# Minibinder substitutions against an AcrR family regulator

The target was an AcrR family transcriptional regulator from Novispirillum itersonii.

Target sequence: MTLFLEQGFERTSLSDILRHSKGSRSTLYEAFGNKEGLLRAMVREACHRVWDTVDPGADGEDCPGVSATREDLTAFGLHFLRTVMSPGSIAVYRIMAAEGTRFPDIARQFYDEGPKLLTDRLTAVFRRGQAEGLLMDGDARLMAQIFIGTLFSDFHVRRTLGLAPVIEEQEMAYRVGVAVDVFLTGAGRRRGG

Starting binder: MSYFDRVAERYGLNEEQRELAQILVEALKRRYGTDEEEIVEVMIEESAEYVKERYANPENFFD

Every structure and reported effect came from a computational prediction of the interface, not from measurement.

## 1. L20->Y, F62->L

Binder L20, in helix 2, lay against target A91 and I95, while loop residue F62 had no stable contact. The modelled interface deteriorated sharply, leaving the starting binder as the working design. The mutant could not be placed reliably; tyrosine may have been too bulky for leucine's site.

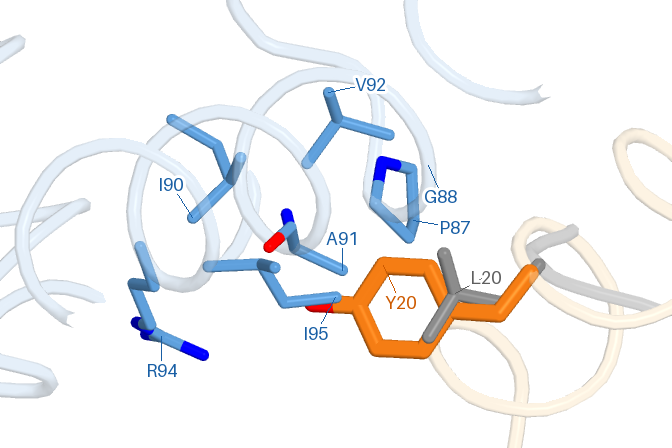
L20->Y beside target A91 and I95, with the old side chain gray, the new one orange and target residues blue. In every panel, a dashed line is a polar contact in that particular model; a bond that most other predictions lack is treated as absent in the text.

## 2. E46->P, R54->K

In binder helix 3, E46 touched target K22 and T27, and R54 grazed target Y29. The pair brought a large predicted loss and was dropped. No dependable binding mode emerged, plausibly because proline disrupted the helix.

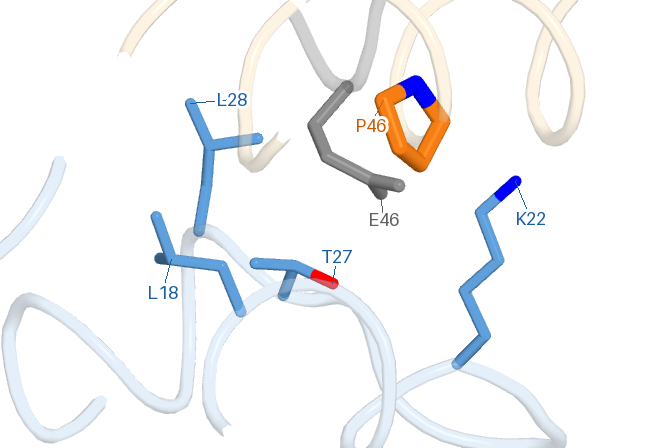
E46->P near target K22 and T27.

## 3. E46->S, F62->W

These substitutions replaced the same glutamate, beside target K22 and T27, and the unengaged loop phenylalanine. The mutant came out far behind in the prediction and was discarded. Its placement was uncertain. Serine may have been too short to reach the target, though tryptophan could also have been responsible.

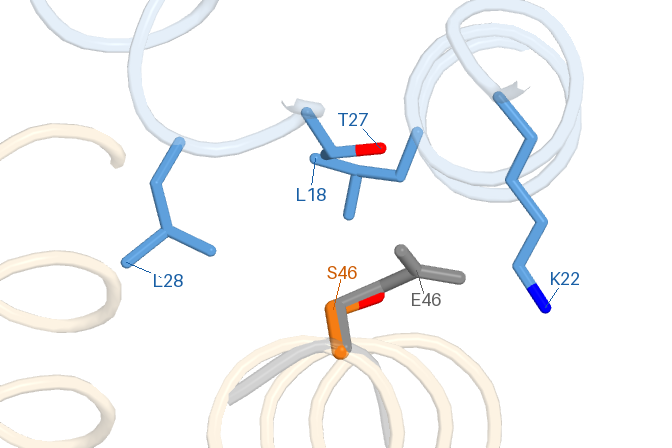
E46->S with target L18, K22, T27 and L28.

## 4. Y50->L, Y55->V

Both tyrosines sat in binder helix 3. Y50 contacted target L28, Y29 and L38; Y55 contacted target A91 and I95 and hydrogen-bonded to R94. A predicted loss ruled the pair out. The model found no convincing arrangement, perhaps because the smaller side chains left these largely nonpolar patches underfilled.

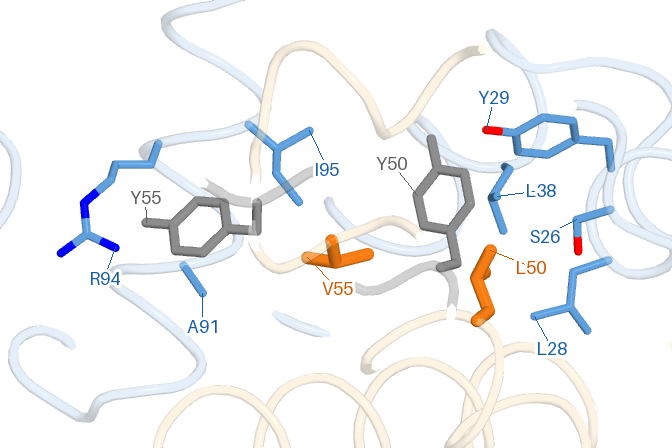
Y50->L and Y55->V with target L28, Y29, L38, A91, R94 and I95.

## 5. E26->R, Y50->F

Binder E26, in helix 2, rested against target E45, and Y50 against target L28, Y29 and L38. The modelled interface improved, and this became the working design.

R26 kept the E45 contact and reached target R49, a like charge. F50 added target R25, and the backbone of binder F62 gained a hydrogen bond to target K35. Removing an acid beside E45, or a hydroxyl from a greasy site, could each have helped.

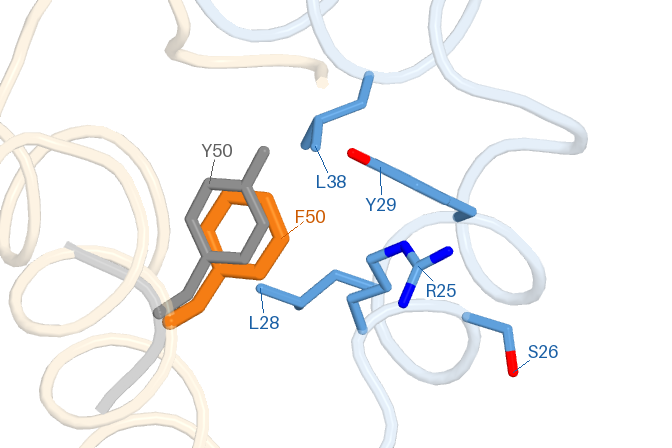
Y50->F among target R25, L28, Y29 and L38.

## 6. R31->K, I39->E

Binder R31, in helix 2, touched target F32 and hydrogen-bonded to the backbone of A31. Binder I39, in helix 3, touched target L14. The prediction was essentially unchanged, so neither substitution was adopted.

K31 lay against A31 and F32 without the hydrogen bond, E39 only brushed target R11 and S15, and binder Y32 picked up target E10. The lost contacts were apparently dispensable or compensated.

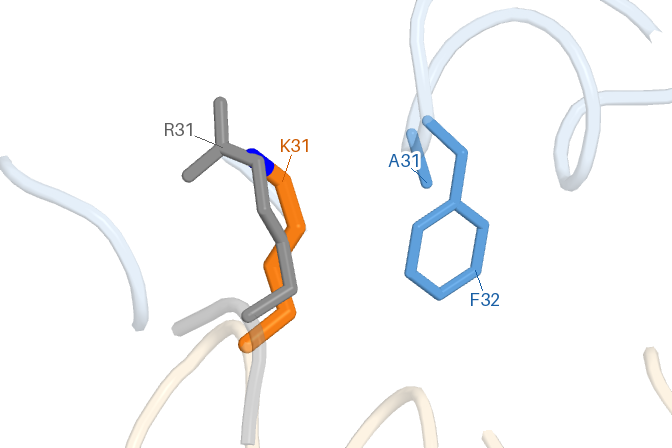
R31->K next to target A31 and F32.

## 7. T34->W, F61->Y, F62->Q

All three were binder loop residues. T34 grazed target L14, and F61 touched target M42 and I95. F62 by now contacted target Y29, K35, L38, L39 and E99. The predicted loss was large, and the working design stood. No reliable complex was modelled; making the two phenylalanine positions more polar may have weakened their hydrophobic packing.

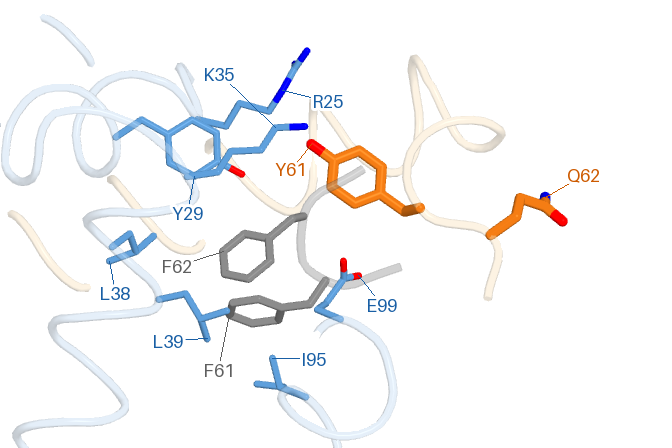
F62->Q and F61->Y near target Y29, K35, L38, L39, I95 and E99.

## 8. I39->E, E46->I

In the working design, these helix 3 residues touched target L14 and L18, respectively. The mutant came out ahead in the prediction, and both substitutions were carried forward.

E39 retained L14, while I46 spread across target L18, S24, T27 and L28. Binder E49 and F50 also reached target S24, although binder A27 lost target A41. A nonpolar side chain between two leucines seemed the likelier benefit, since I39->E had appeared in an earlier neutral pair, but neither substitution was tested alone.

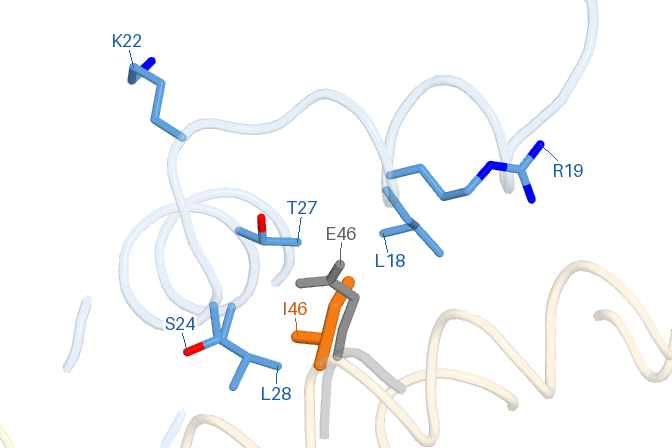
E46->I among target L18, S24, T27 and L28.

## 9. Y55->R, E59->A, D63->N

Binder Y55 touched target A91 and hydrogen-bonded to R94. In the terminal loop, E59 skimmed target A98 and E99, and D63 skimmed target R25, K35 and R102. The mutant came out level in the prediction and was not kept.

R55 made no lasting contact, and A59 and N63 stayed peripheral. Binder Y32 gained target I17, while binder L20 lost target I95 and binder E38 lost a salt bridge to target R19. The tyrosine's contacts therefore seemed nonessential here.

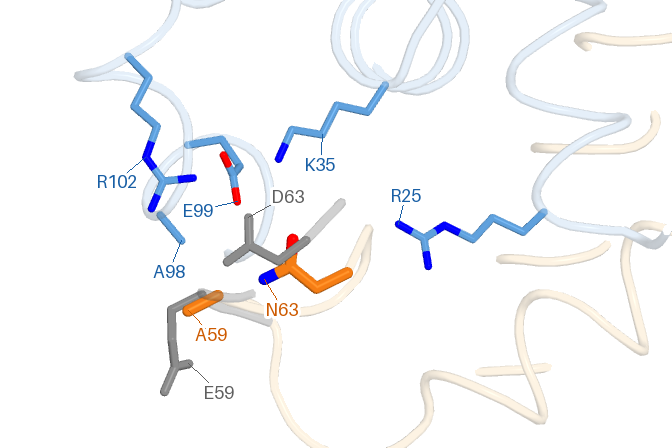
D63->N and E59->A near target R25, K35, A98, E99 and R102.

## 10. Y55->V, P58->Y, E59->N

Binder Y55 met target A91 and R94, while loop residues P58 and E59 only grazed target A98 and E99. The modelled interface deteriorated, and the mutant was set aside.

V55 touched target I95, Y58 lay on A98 and hydrogen-bonded to E99, and N59 disengaged. The binder shifted, losing contacts from its A27, L28 and R31 to target F32, L28 and A31. That displacement of helix 2 may have outweighed the new contacts.

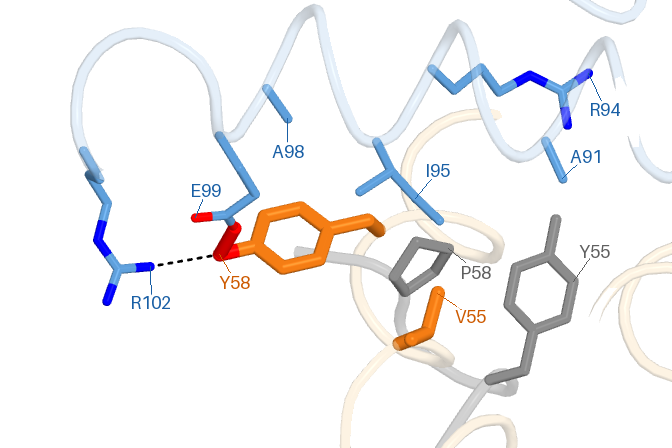
P58->Y and Y55->V with target A91, R94, I95, A98 and E99.

## 11. Q17->E, L24->F, R54->N

In binder helix 2, Q17 had no persistent contact and L24 touched target M42. In helix 3, R54 sat close to the like-charged target R25. A predicted gain made this the working design.

E17 remained unengaged, while F24 reached target L38 as well as M42. N54 and the backbone of binder N60 both hydrogen-bonded to R25. Binder F61 and F62 gave up M42 and L38, respectively. Fuller hydrophobic packing and relief of charge repulsion were both plausible causes.

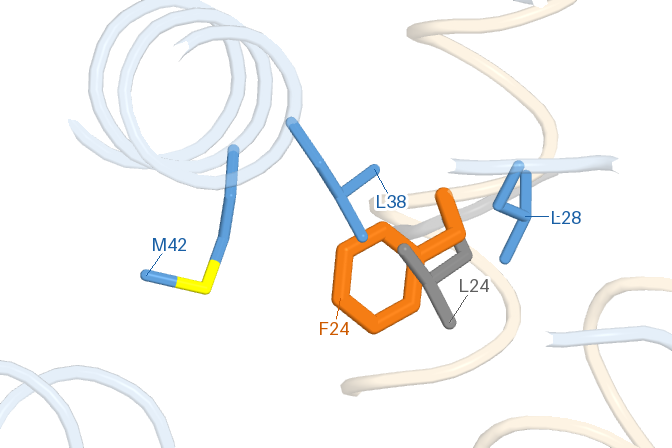
L24->F beside target L28, L38 and M42.

## 12. Y32->A, F50->L

Binder Y32, in helix 2, covered target L14 and A31. F50 contacted target S24, R25, L28, Y29 and L38, with a backbone hydrogen bond to S24. The mutant fell far behind in the prediction and was rejected. Its position on the target was unresolved, probably reflecting the removal of two well-packed rings.

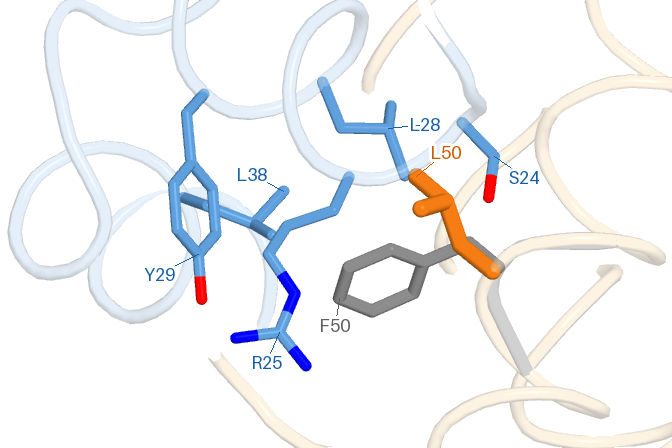
F50->L with target S24, R25, L28, Y29 and L38.

## 13. E39->L, I46->T, N60->H

Binder E39 touched target L14, I46 touched target L18, S24, T27 and L28, and the N60 backbone hydrogen-bonded to target R25. A large predicted loss followed, and none was retained.

L39 added target S15, T46 lost L18, and H60 merely brushed target E99, with the backbone of binder D63 now bonding to R25. The smaller, more polar threonine may have suited the leucine patch poorly, though its share of the loss was unknown.

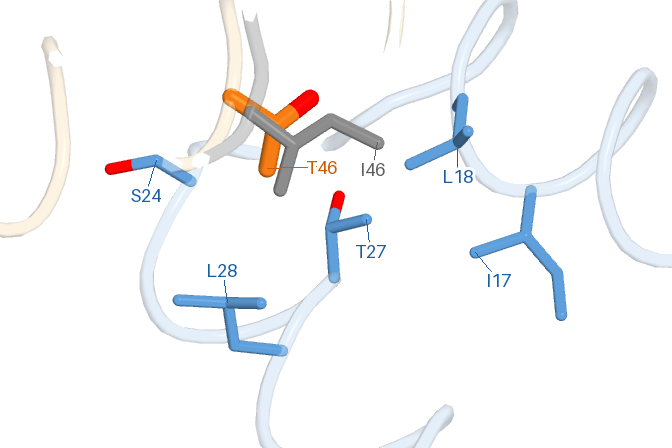
I46->T near target L18, S24, T27 and L28.

## 14. I23->V, L28->F

In binder helix 2, I23 rested on target M42, and L28 on target L28 and F32. The modelled interface deteriorated, so the working design stayed.

V23 kept M42, F28 added target L14 and A31, and binder Y32 gained a hydrogen bond to the A31 backbone. These added contacts did not explain the loss.

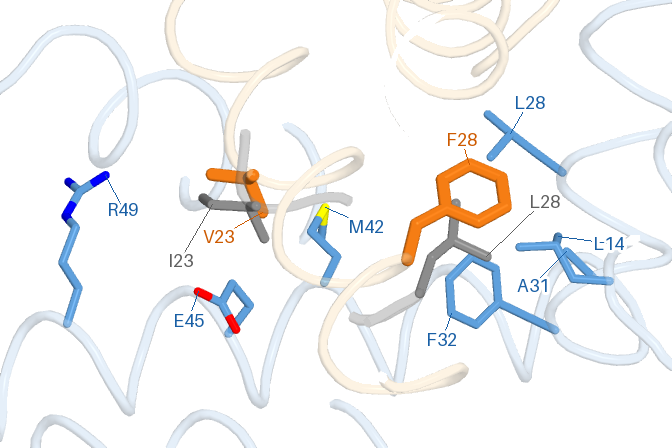
L28->F and I23->V with target L14, L28, A31, F32 and M42.

## 15. E15->D, E19->Q, E39->Q

Binder E15 and E19, in helix 2, both touched target P87; E19 also hydrogen-bonded to the backbone of G88. Binder E39 touched target L14. Together the substitutions produced a large predicted loss and were abandoned. No trustworthy placement was found. Target P87 and G88 lay at the start of a helix, where exposed backbone amides may have preferred glutamate to neutral glutamine.

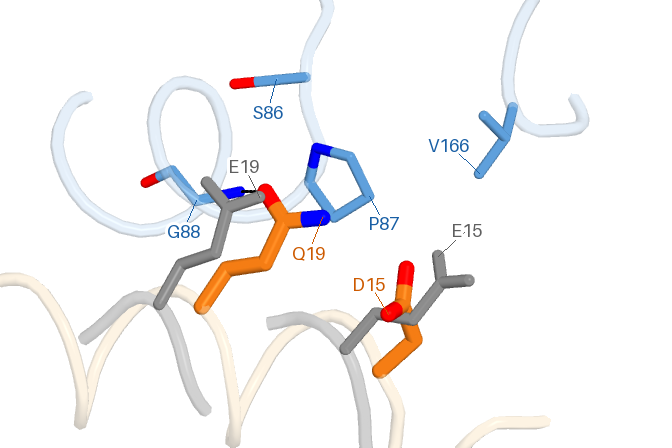
E19->Q and E15->D near target S86, P87 and G88.

## 16. R26->L, E39->L

Binder R26 lay against target E45 and near R49, and E39 against target L14. The mutant came out far behind in the prediction and was not taken forward.

Both leucines kept the main contacts, and binder I23 gained target A46 and R49, but binder N60 lost its hydrogen bond to target R25. Removing the positive charge beside E45 may have mattered, although the contacts hardly accounted for so large a drop.

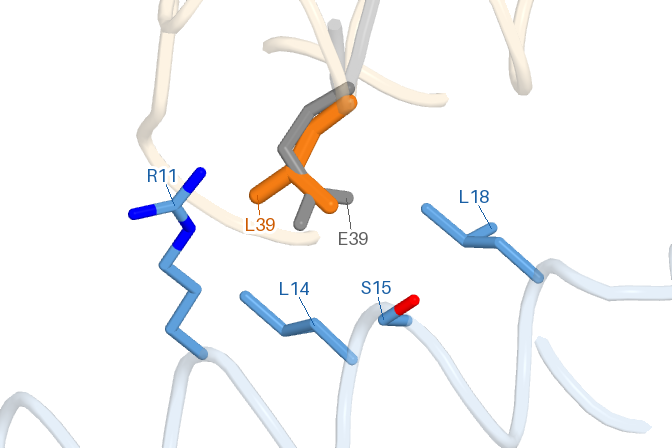
E39->L with target R11, L14, S15 and L18.

## The resulting design

Mutant 11 was the best overall, far ahead of the start in the prediction and with a confidently modelled interface. It carried Q17->E, L24->F, E26->R, I39->E, E46->I, Y50->F and R54->N.

Final binder: MSYFDRVAERYGLNEEERELAQIFVRALKRRYGTDEEEEVEVMIEISAEFVKENYANPENFFD

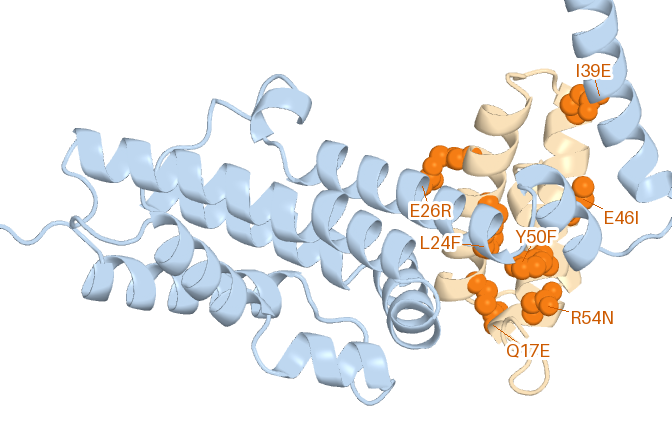
The final complex, with the target pale blue, the binder pale orange and side chains differing from the start as orange spheres.

## What the predictions favored

Because substitutions came in groups, these preferences were inferred. The predictions favored a broad hydrophobic face. Binder L20 covered target A91 and I95, I23 and F24 met M42, and L28 and Y32 covered L28, F32, L14 and A31. Binder I46 suited the target's L18/L28 patch, F50 supplied a ring against L28, Y29 and L38, and F61 and F62 packed around I95.

Around that face, they favored matched polar groups: binder E16 by target R94, E19 at the G88 backbone, R26 and R30 by E45, and neutral N54 and acidic D63 by R25. Binder positions 31 and 55 tolerated lysine and arginine, respectively, in otherwise altered mutants.

The predictions argued against proline or small polar residues at binder position 46, leucine at 50, valine at 55, and more polar replacements at 61 and 62. Extra bulk at 20 or 28 and leucine at 39 also appeared only in mutants with predicted losses, so added hydrophobic surface or extra contacts alone were no guarantee of a gain.